Antibody Fv variants against a bacterial DUF2283 domain-containing protein

A surface crowded with charged groups is a difficult thing to bind, because each group that gets buried must give up some of its contact with water. The site on this bacterial DUF2283 domain-containing protein poses that problem: its strands and loops mix many acidic side chains with a few basic ones and some nonpolar patches.

Target sequence: MKIEYDKEADALYIQLKEVRVFDNIDIEDGVTIDVDEKGHIIGIEILDATKKLSRESLSNIIIENLPIEKVETVTI

Starting Fv: VH: QVQLVQSGAEVKKPGASVKVSCKASGYTFTFYFINWVRQAPGQGLEWMGDILTSDGDTQYDKKFQGRVTMTRDTSISTAYMELSRLRSDDTAVYYCARTSVWMGGTSGMDVWGQGTTVTVSS VL: DIQMTQSPSFLSASVGDRVTITCRASQGISKRLAWYQQKPEKAPKRLIYAASNLQSGVPSRFSGSGSGTEFTLTISSLQPEDFATYYCQQRKGSYATFGQGTKLEIK

Structure prediction before any mutation:
């Protein structure tokens, strides 16, 4: 899973799978679910991310109870 | 510096094929689709298709289905577009352009190659 | 396929004028719309993406608006270097479609 923020667009993308987007499902203005050919969610797009989520929410990501024994972290 | 550099101009006869290359530099090649867009003299832009460079998955416009093949070589960050059974109305400038896989529907094509002129004449 | 229709196809205006170019989609595309400028014998250049986000380095006289099926590109005070052809482009799902273009001439 990869999370990327585009500073120029103020857009957040959460990539669940590295596959081609087949279609987009708009949940609300500026919030979109990307799906594959079978309708499975492969990504989440959030426009105006600092307005929708706040800067504090974007700077603080907490992941608890991962179902894996080894965790690798990437510091930006 | 982010750059797409295309192969040189081609002159072909009807019925032949052409293969245009597009070499990427200055960015992570597998994070982007490579689009192919053509423009006939005095005409507008026409999307031909794209390739997801990470796995080679392609999507072609119906107009070119069966005549176009898009490939890539990730070891040299290069995309290719081959158009077969050329006709005189395939005379155009052919562009490659990248689109982020992360923002596919909203980012558009931020970097374009310089274009490759393909002339098809009898 | 989603069809994109630009209007006008041709526009003549004077330096300093406010210019508006409209793009209509045959079905809703939310904000999945980009605007490009193309000068003669040059590759297109992205001006605006996500309907309203100005590309870094593009003059602030350019602006985009719209969502759904109707979109506009506005040049607030036309300059001589704005002589060009302008294209909109959509990408909902896996297909991209360009509008037919608007040729802008400066009087």

HC and LC denote the antibody's heavy and light chains, numbered sequentially along each chain shown and not by an antibody scheme. All structures and binding effects here come from a computer model, and none is measured.

In the starting complex, HC F33, D50 and D57 gather around target R20, while HC W102 lies against target K2, E4, Y13 and Q15. LC R32 and K92 form salt bridges with target D26 and D23, respectively. Each mutant is built from the best design so far and compared with it, and its replacements are carried forward only if predicted binding improves.

1. Replacing M with F at HC position 103 leaves predicted binding about the same. The methionine, in CDR-H3, only grazes target A11, so there seems to be little contact to lose. The phenylalanine cannot be placed reliably, and the starting design stays.

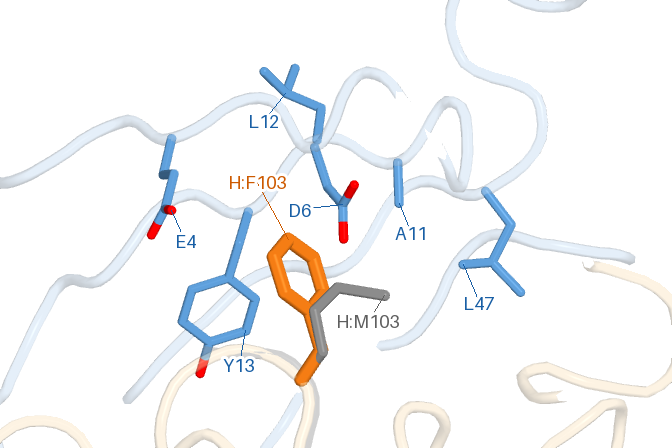
M to F at HC position 103, with the old side chain in gray, the new one in orange, and target E4, D6, A11, L12, Y13 and L47 in blue. Throughout, dashed lines are the polar contacts of just the one model drawn; the text goes by what most predictions agree on, which may be fewer bonds.

2. With M to H at HC position 103 and R to K at LC position 91, computed binding goes down. HC M103 has only its marginal contact with target A11, and LC R91, in CDR-L3, sits near the similarly charged target R20. Lysine keeps that positive charge. Without a dependable structure, the loss cannot be assigned to either replacement.

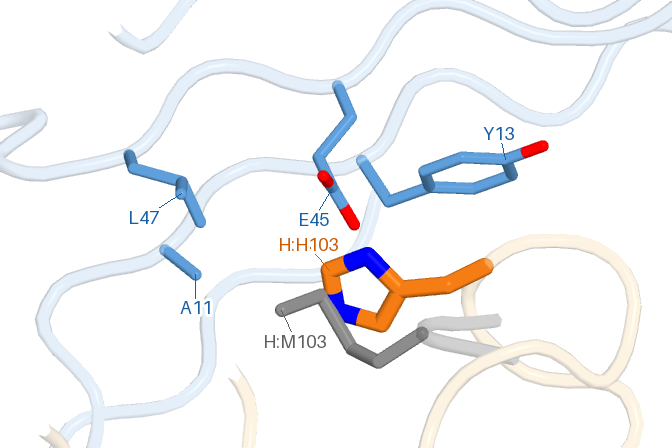
M to H at HC position 103, shown with target A11, Y13, E45 and L47.

3. The mutant carrying K to E at LC position 92 and S to D at LC position 94 is a poorer predicted binder. In CDR-L3, K92 forms a salt bridge with target D23, and S94 brushes target R20, V21 and F22. The new geometry is uncertain, but losing that bridge while bringing two carboxylates toward an acidic surface is a plausible cause.

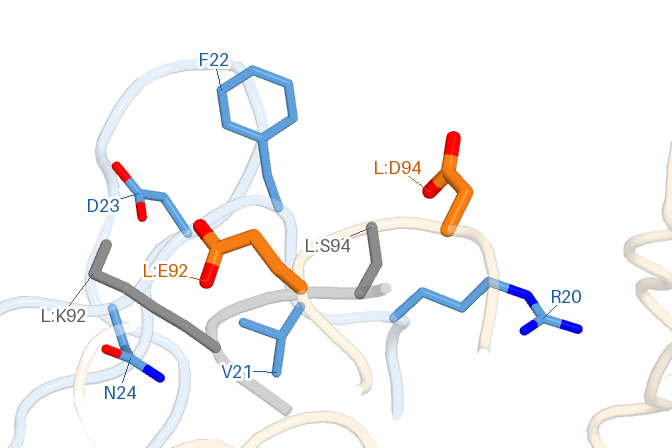
K to E at LC position 92 and S to D at LC position 94, with target R20 through N24.

4. After T to Q at HC position 58, predicted affinity is essentially unchanged. Either side chain at this CDR-H2 position only skims target R20, which suggests that the extra length of glutamine finds no useful partner.

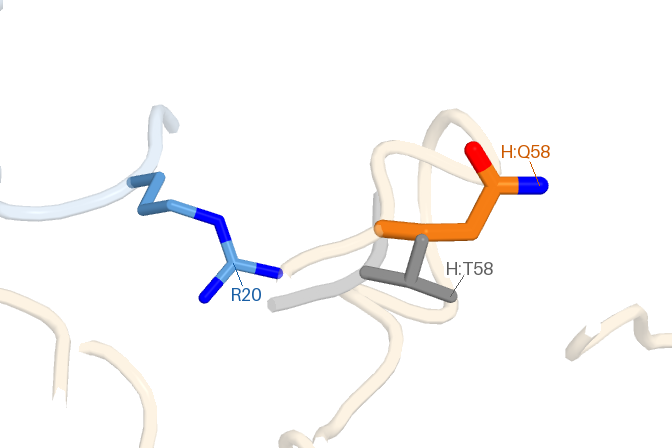
T to Q at HC position 58, with target R20.

5. Predicted affinity decreases with W to A at HC position 102. The tryptophan reaches from CDR-H3 across target K2, E4, Y13 and Q15 and hydrogen-bonds to E4. No reliable pose emerges for the mutant, but a methyl group can neither cover that area nor donate that bond, which probably explains the decline.

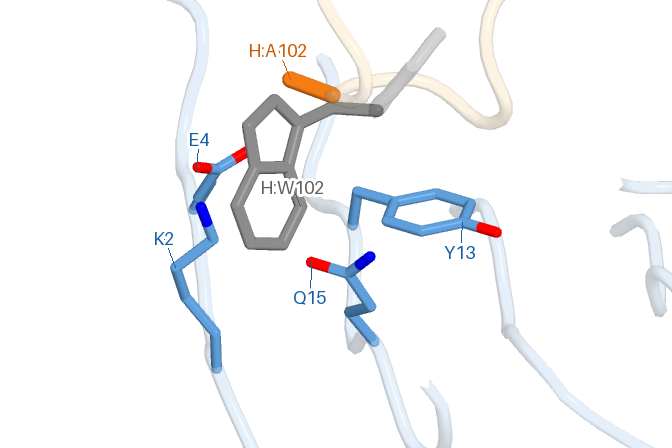
W to A at HC position 102, with target K2, E4, Y13 and Q15.

6. Combining I to W at HC position 51 with R to S at LC position 32 reduces predicted binding. HC I51 scarcely meets target R20, whereas LC R32, in CDR-L1, rests on target N24, forms a salt bridge with D26 and hydrogen-bonds to T32. A short, neutral serine is unlikely to keep that network. The structure is uncertain, however, and the bulky tryptophan could also be responsible.

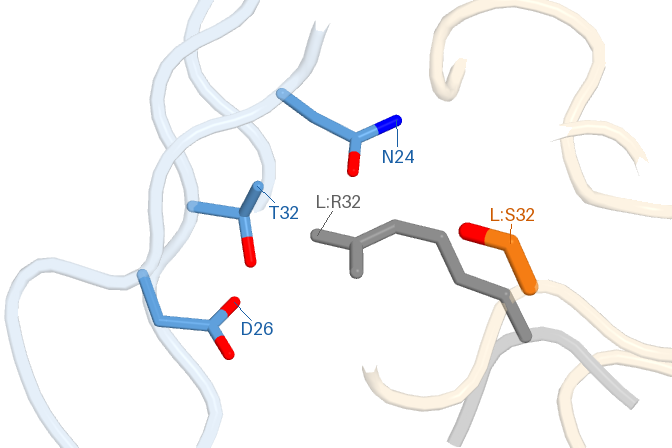
R to S at LC position 32, with target N24, D26 and T32.

7. With F to D at HC position 31, computed binding goes up. Neither residue at this CDR-H1 position holds a stable contact with the target, so direct contacts do not explain the gain. Elsewhere, HC W102 now meets target A11 and HC M103 meets target E45, perhaps because CDR-H3 settles differently. This mutant becomes the best design so far.

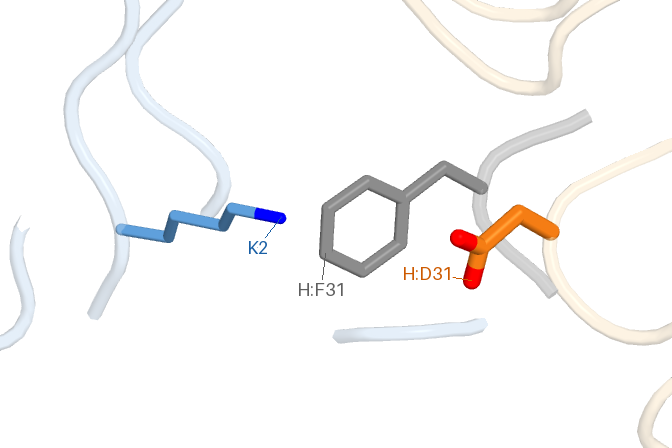
F to D at HC position 31, with target K2.

8. Pairing M to F at HC position 103 with R to Y at LC position 32 gives a far poorer predicted binder. In the best design so far, HC M103 lies against target A11, Y13 and E45, and LC R32 adds a salt bridge with target E45 to its earlier contacts. Neither new ring is placed with confidence. Suspicion falls on the lost arginine charge, since the phenylalanine alone is neutral in mutant 1, although on a different background.

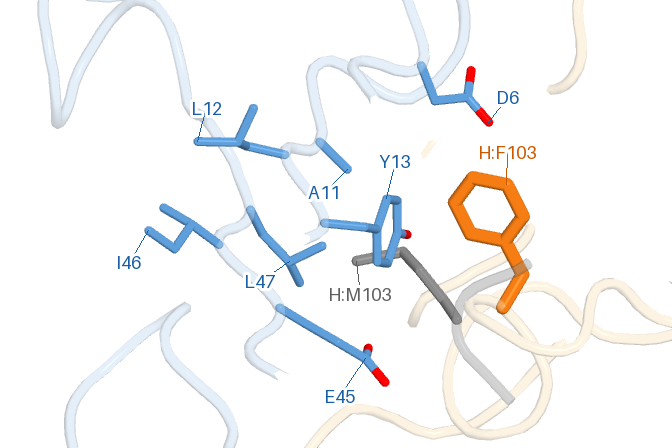
M to F at HC position 103, among target residues including A11, Y13 and E45.

9. Predicted binding is reduced by S to Y at LC position 30. The serine, in CDR-L1, lightly touches target D26 and L47. Tyrosine presses against both and against target G30, and it hydrogen-bonds to target D29 and the G30 backbone. Farther away, HC Q59 gains contact with target R20 and HC W102 a hydrogen bond to target E4, but HC L52, W102 and M103 lose their packing against target R20, A11 and Y13, respectively. The ring may buy its local contacts by disturbing the overall fit.

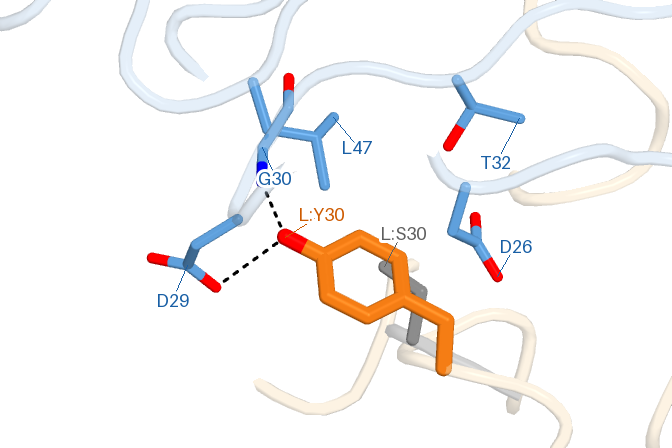
S to Y at LC position 30, with target D26, D29, G30, T32 and L47.

10. When F to I at HC position 33 accompanies W to L at HC position 102, predicted affinity decreases. The isoleucine loses the contact that HC F33 makes with target R20. Where the tryptophan covers target E4, D6, A11 and Y13, leucine reaches only E4, and LC R32 also loses its bridge to target E45. Both smaller side chains cover less surface, so either may contribute.

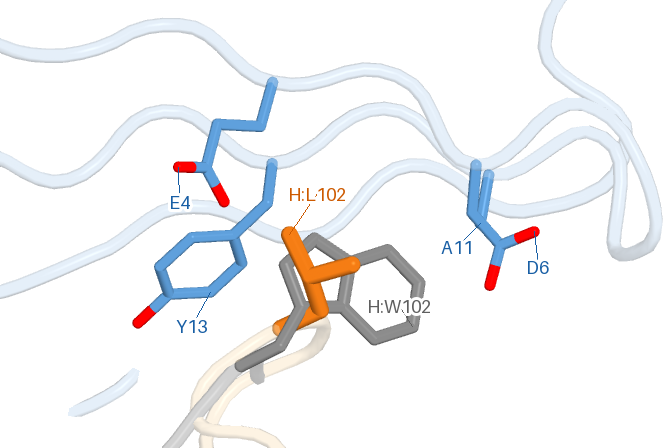
W to L at HC position 102, with target E4, D6, A11 and Y13.

11. Computed binding goes down sharply with W to I at HC position 102 and R to Y at LC position 32. This removes both the broad tryptophan contact around target Y13 and the arginine that bridges target D26 and E45. The new arrangement is unresolved. This mutant shares LC Y32 and a large loss with mutant 8, suggesting that tyrosine is a poor substitute for the charge, though neither mutant isolates it.

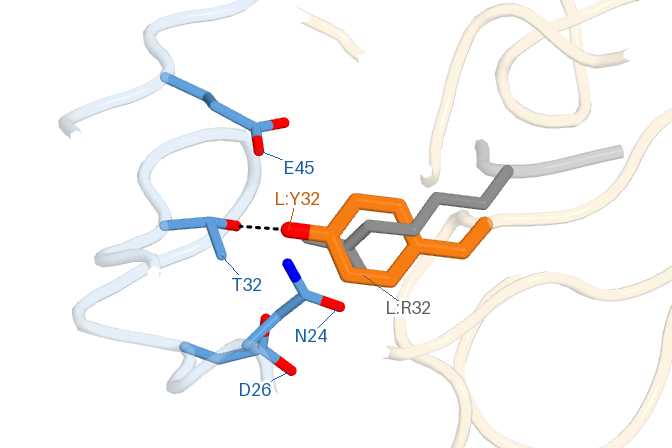
R to Y at LC position 32, with target N24, D26, T32 and E45.

12. Together, G to L at HC position 104 and Y to N at LC position 49 make a poorer predicted binder. The glycine has only glancing contact with target Y13 and V21, as the framework tyrosine does with target D6, E8 and A9. With no trustworthy model of the mutant, these faint contacts leave the result unexplained.

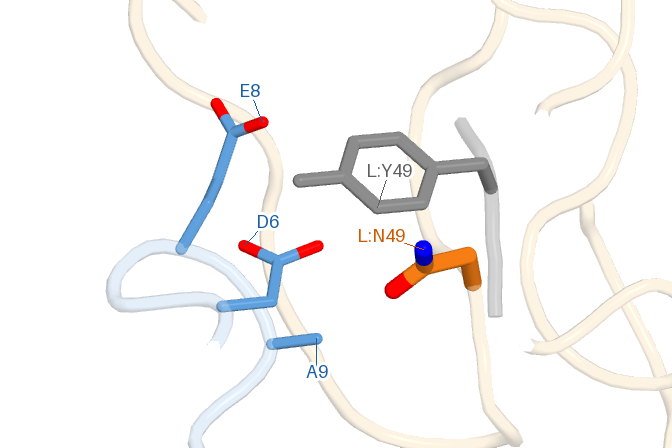
Y to N at LC position 49, with target D6, E8 and A9.

13. Computed binding holds about level after T to S at HC position 58. Serine, like threonine and glutamine, hardly reaches target R20. The position appears indifferent to the size of these neutral polar side chains, and threonine stays.

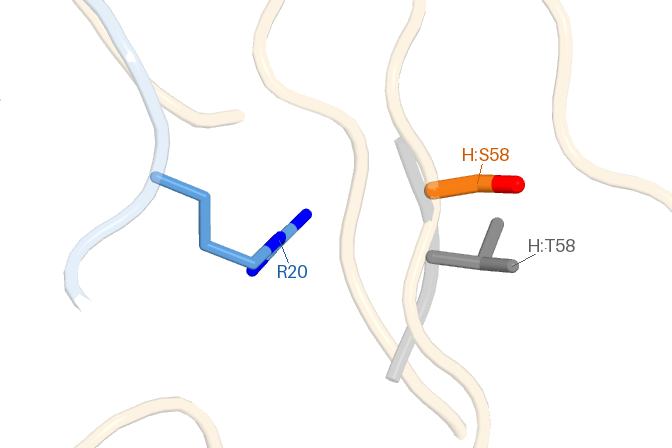
T to S at HC position 58, with target R20.

14. With K to R at LC position 31 and N to T at LC position 53, predicted affinity increases. The arginine keeps the lysine's contact with target L47 and adds salt bridges to target D29 and D48, plausibly because its broad guanidinium group can engage both carboxylates. In CDR-L2, threonine keeps the asparagine's contact with target A9 and extends it to E8, which also gains a hydrogen bond from LC Y49. Either replacement may account for the gain, and both are carried forward.

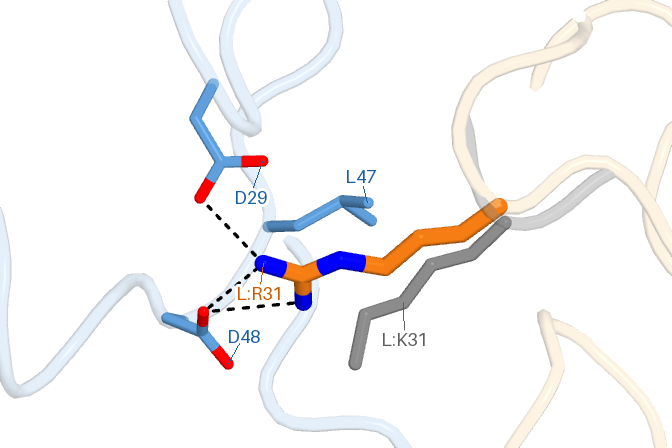
K to R at LC position 31, with target D29, L47 and D48.

15. Making D to K at HC position 57 and G to M at HC position 104 leaves predicted binding roughly unchanged. Lysine gives up the aspartate's salt bridge to target R20 but retains the backbone hydrogen bond, while methionine rests on target V21, which glycine only grazes. HC W102 loses target D6 and A11, which LC Y49 and HC M103 respectively pick up, and HC T106 gains a hydrogen bond to target E45. Gains and losses may cancel, and neither replacement is kept.

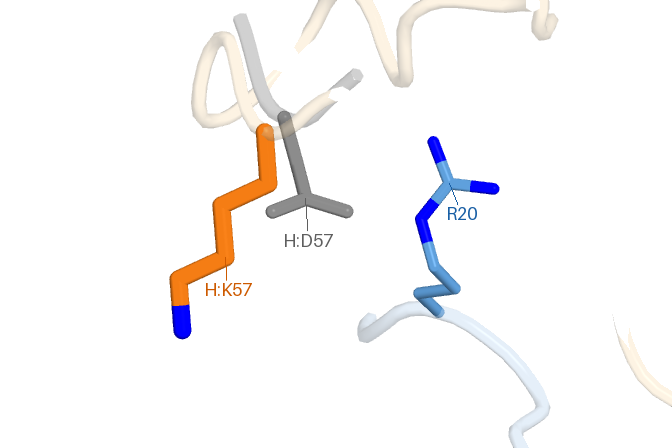
D to K at HC position 57, with target R20.

16. Predicted binding is greatly improved by W to R at HC position 102 together with M to F at HC position 103. The tryptophan covers target E4, D6, A11 and Y13, whereas the arginine runs along target K2, E4, Y13 and Q15, forming a salt bridge with E4 and a hydrogen bond with Q15 despite the nearby positive charge of K2. The phenylalanine keeps the methionine's contacts with target Y13 and E45 and spreads over E4, D6, A11 and L12. HC D31 now forms a salt bridge with target K2, and HC T106 and LC R32 gain hydrogen bonds to target E45 and N24, respectively, while HC F33 loses its packing against target R20. Since the phenylalanine alone changes little in mutant 1, the pair may cooperate, with the ring taking over surface that the tryptophan vacates. Both replacements are kept.

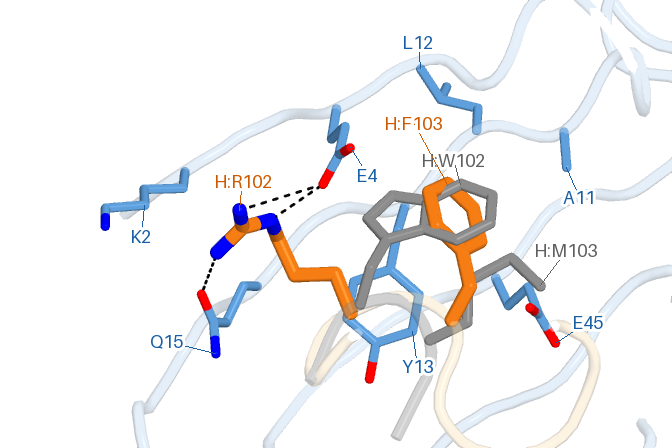
W to R at HC position 102 and M to F at HC position 103, with target K2, E4, A11, L12, Y13, Q15 and E45.

Mutant 16 is the best design overall and a far better predicted binder than the start, with a confidently modelled interface. It differs from the start by HC D31, R102 and F103 and by LC R31 and T53.

Final Fv: VH: QVQLVQSGAEVKKPGASVKVSCKASGYTFTDYFINWVRQAPGQGLEWMGDILTSDGDTQYDKKFQGRVTMTRDTSISTAYMELSRLRSDDTAVYYCARTSVRFGGTSGMDVWGQGTTVTVSS VL: DIQMTQSPSFLSASVGDRVTITCRASQGISRRLAWYQQKPEKAPKRLIYAASTLQSGVPSRFSGSGSGTEFTLTISSLQPEDFATYYCQQRKGSYATFGQGTKLEIK

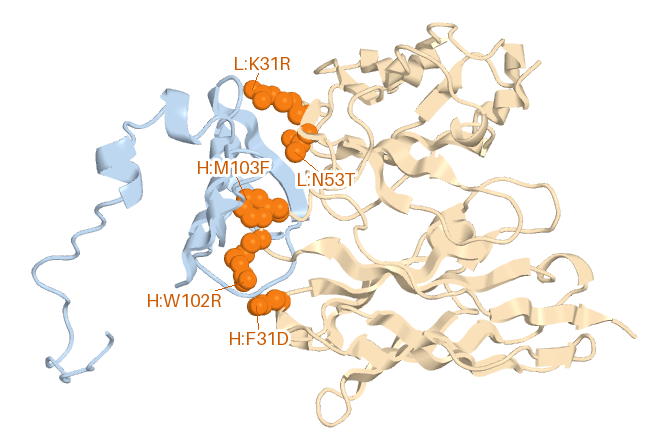
The whole final complex, with the target in pale blue, the binder in pale orange and the side chains that differ from the start as orange spheres.

The predictions favor long, positively charged side chains facing this target's acidic groups: LC R31 at target D29 and D48, LC R32 at target D26, LC K92 at target D23, and HC R102 at target E4. Alongside HC R102, they favor an aromatic ring at HC position 103 to cover the strand surface around target A11, L12 and Y13. The target's basic residues meet aspartates, with HC D31 at K2 and HC D50 and D57 at R20, although the D57 bridge can be lost at little predicted cost in the company of HC M104. LC Y49 and T53 supply polar and packing contacts around target E8 and A9, and HC position 58 tolerates each neutral polar residue tried.

The predictions disfavor alanine at HC position 102 and tyrosine at LC position 30, despite that ring's added contacts. Less directly, because the evidence comes from paired replacements, they also argue against branched aliphatic residues at HC position 102, removing the charge at LC position 32, and making CDR-L3 acidic near target D23.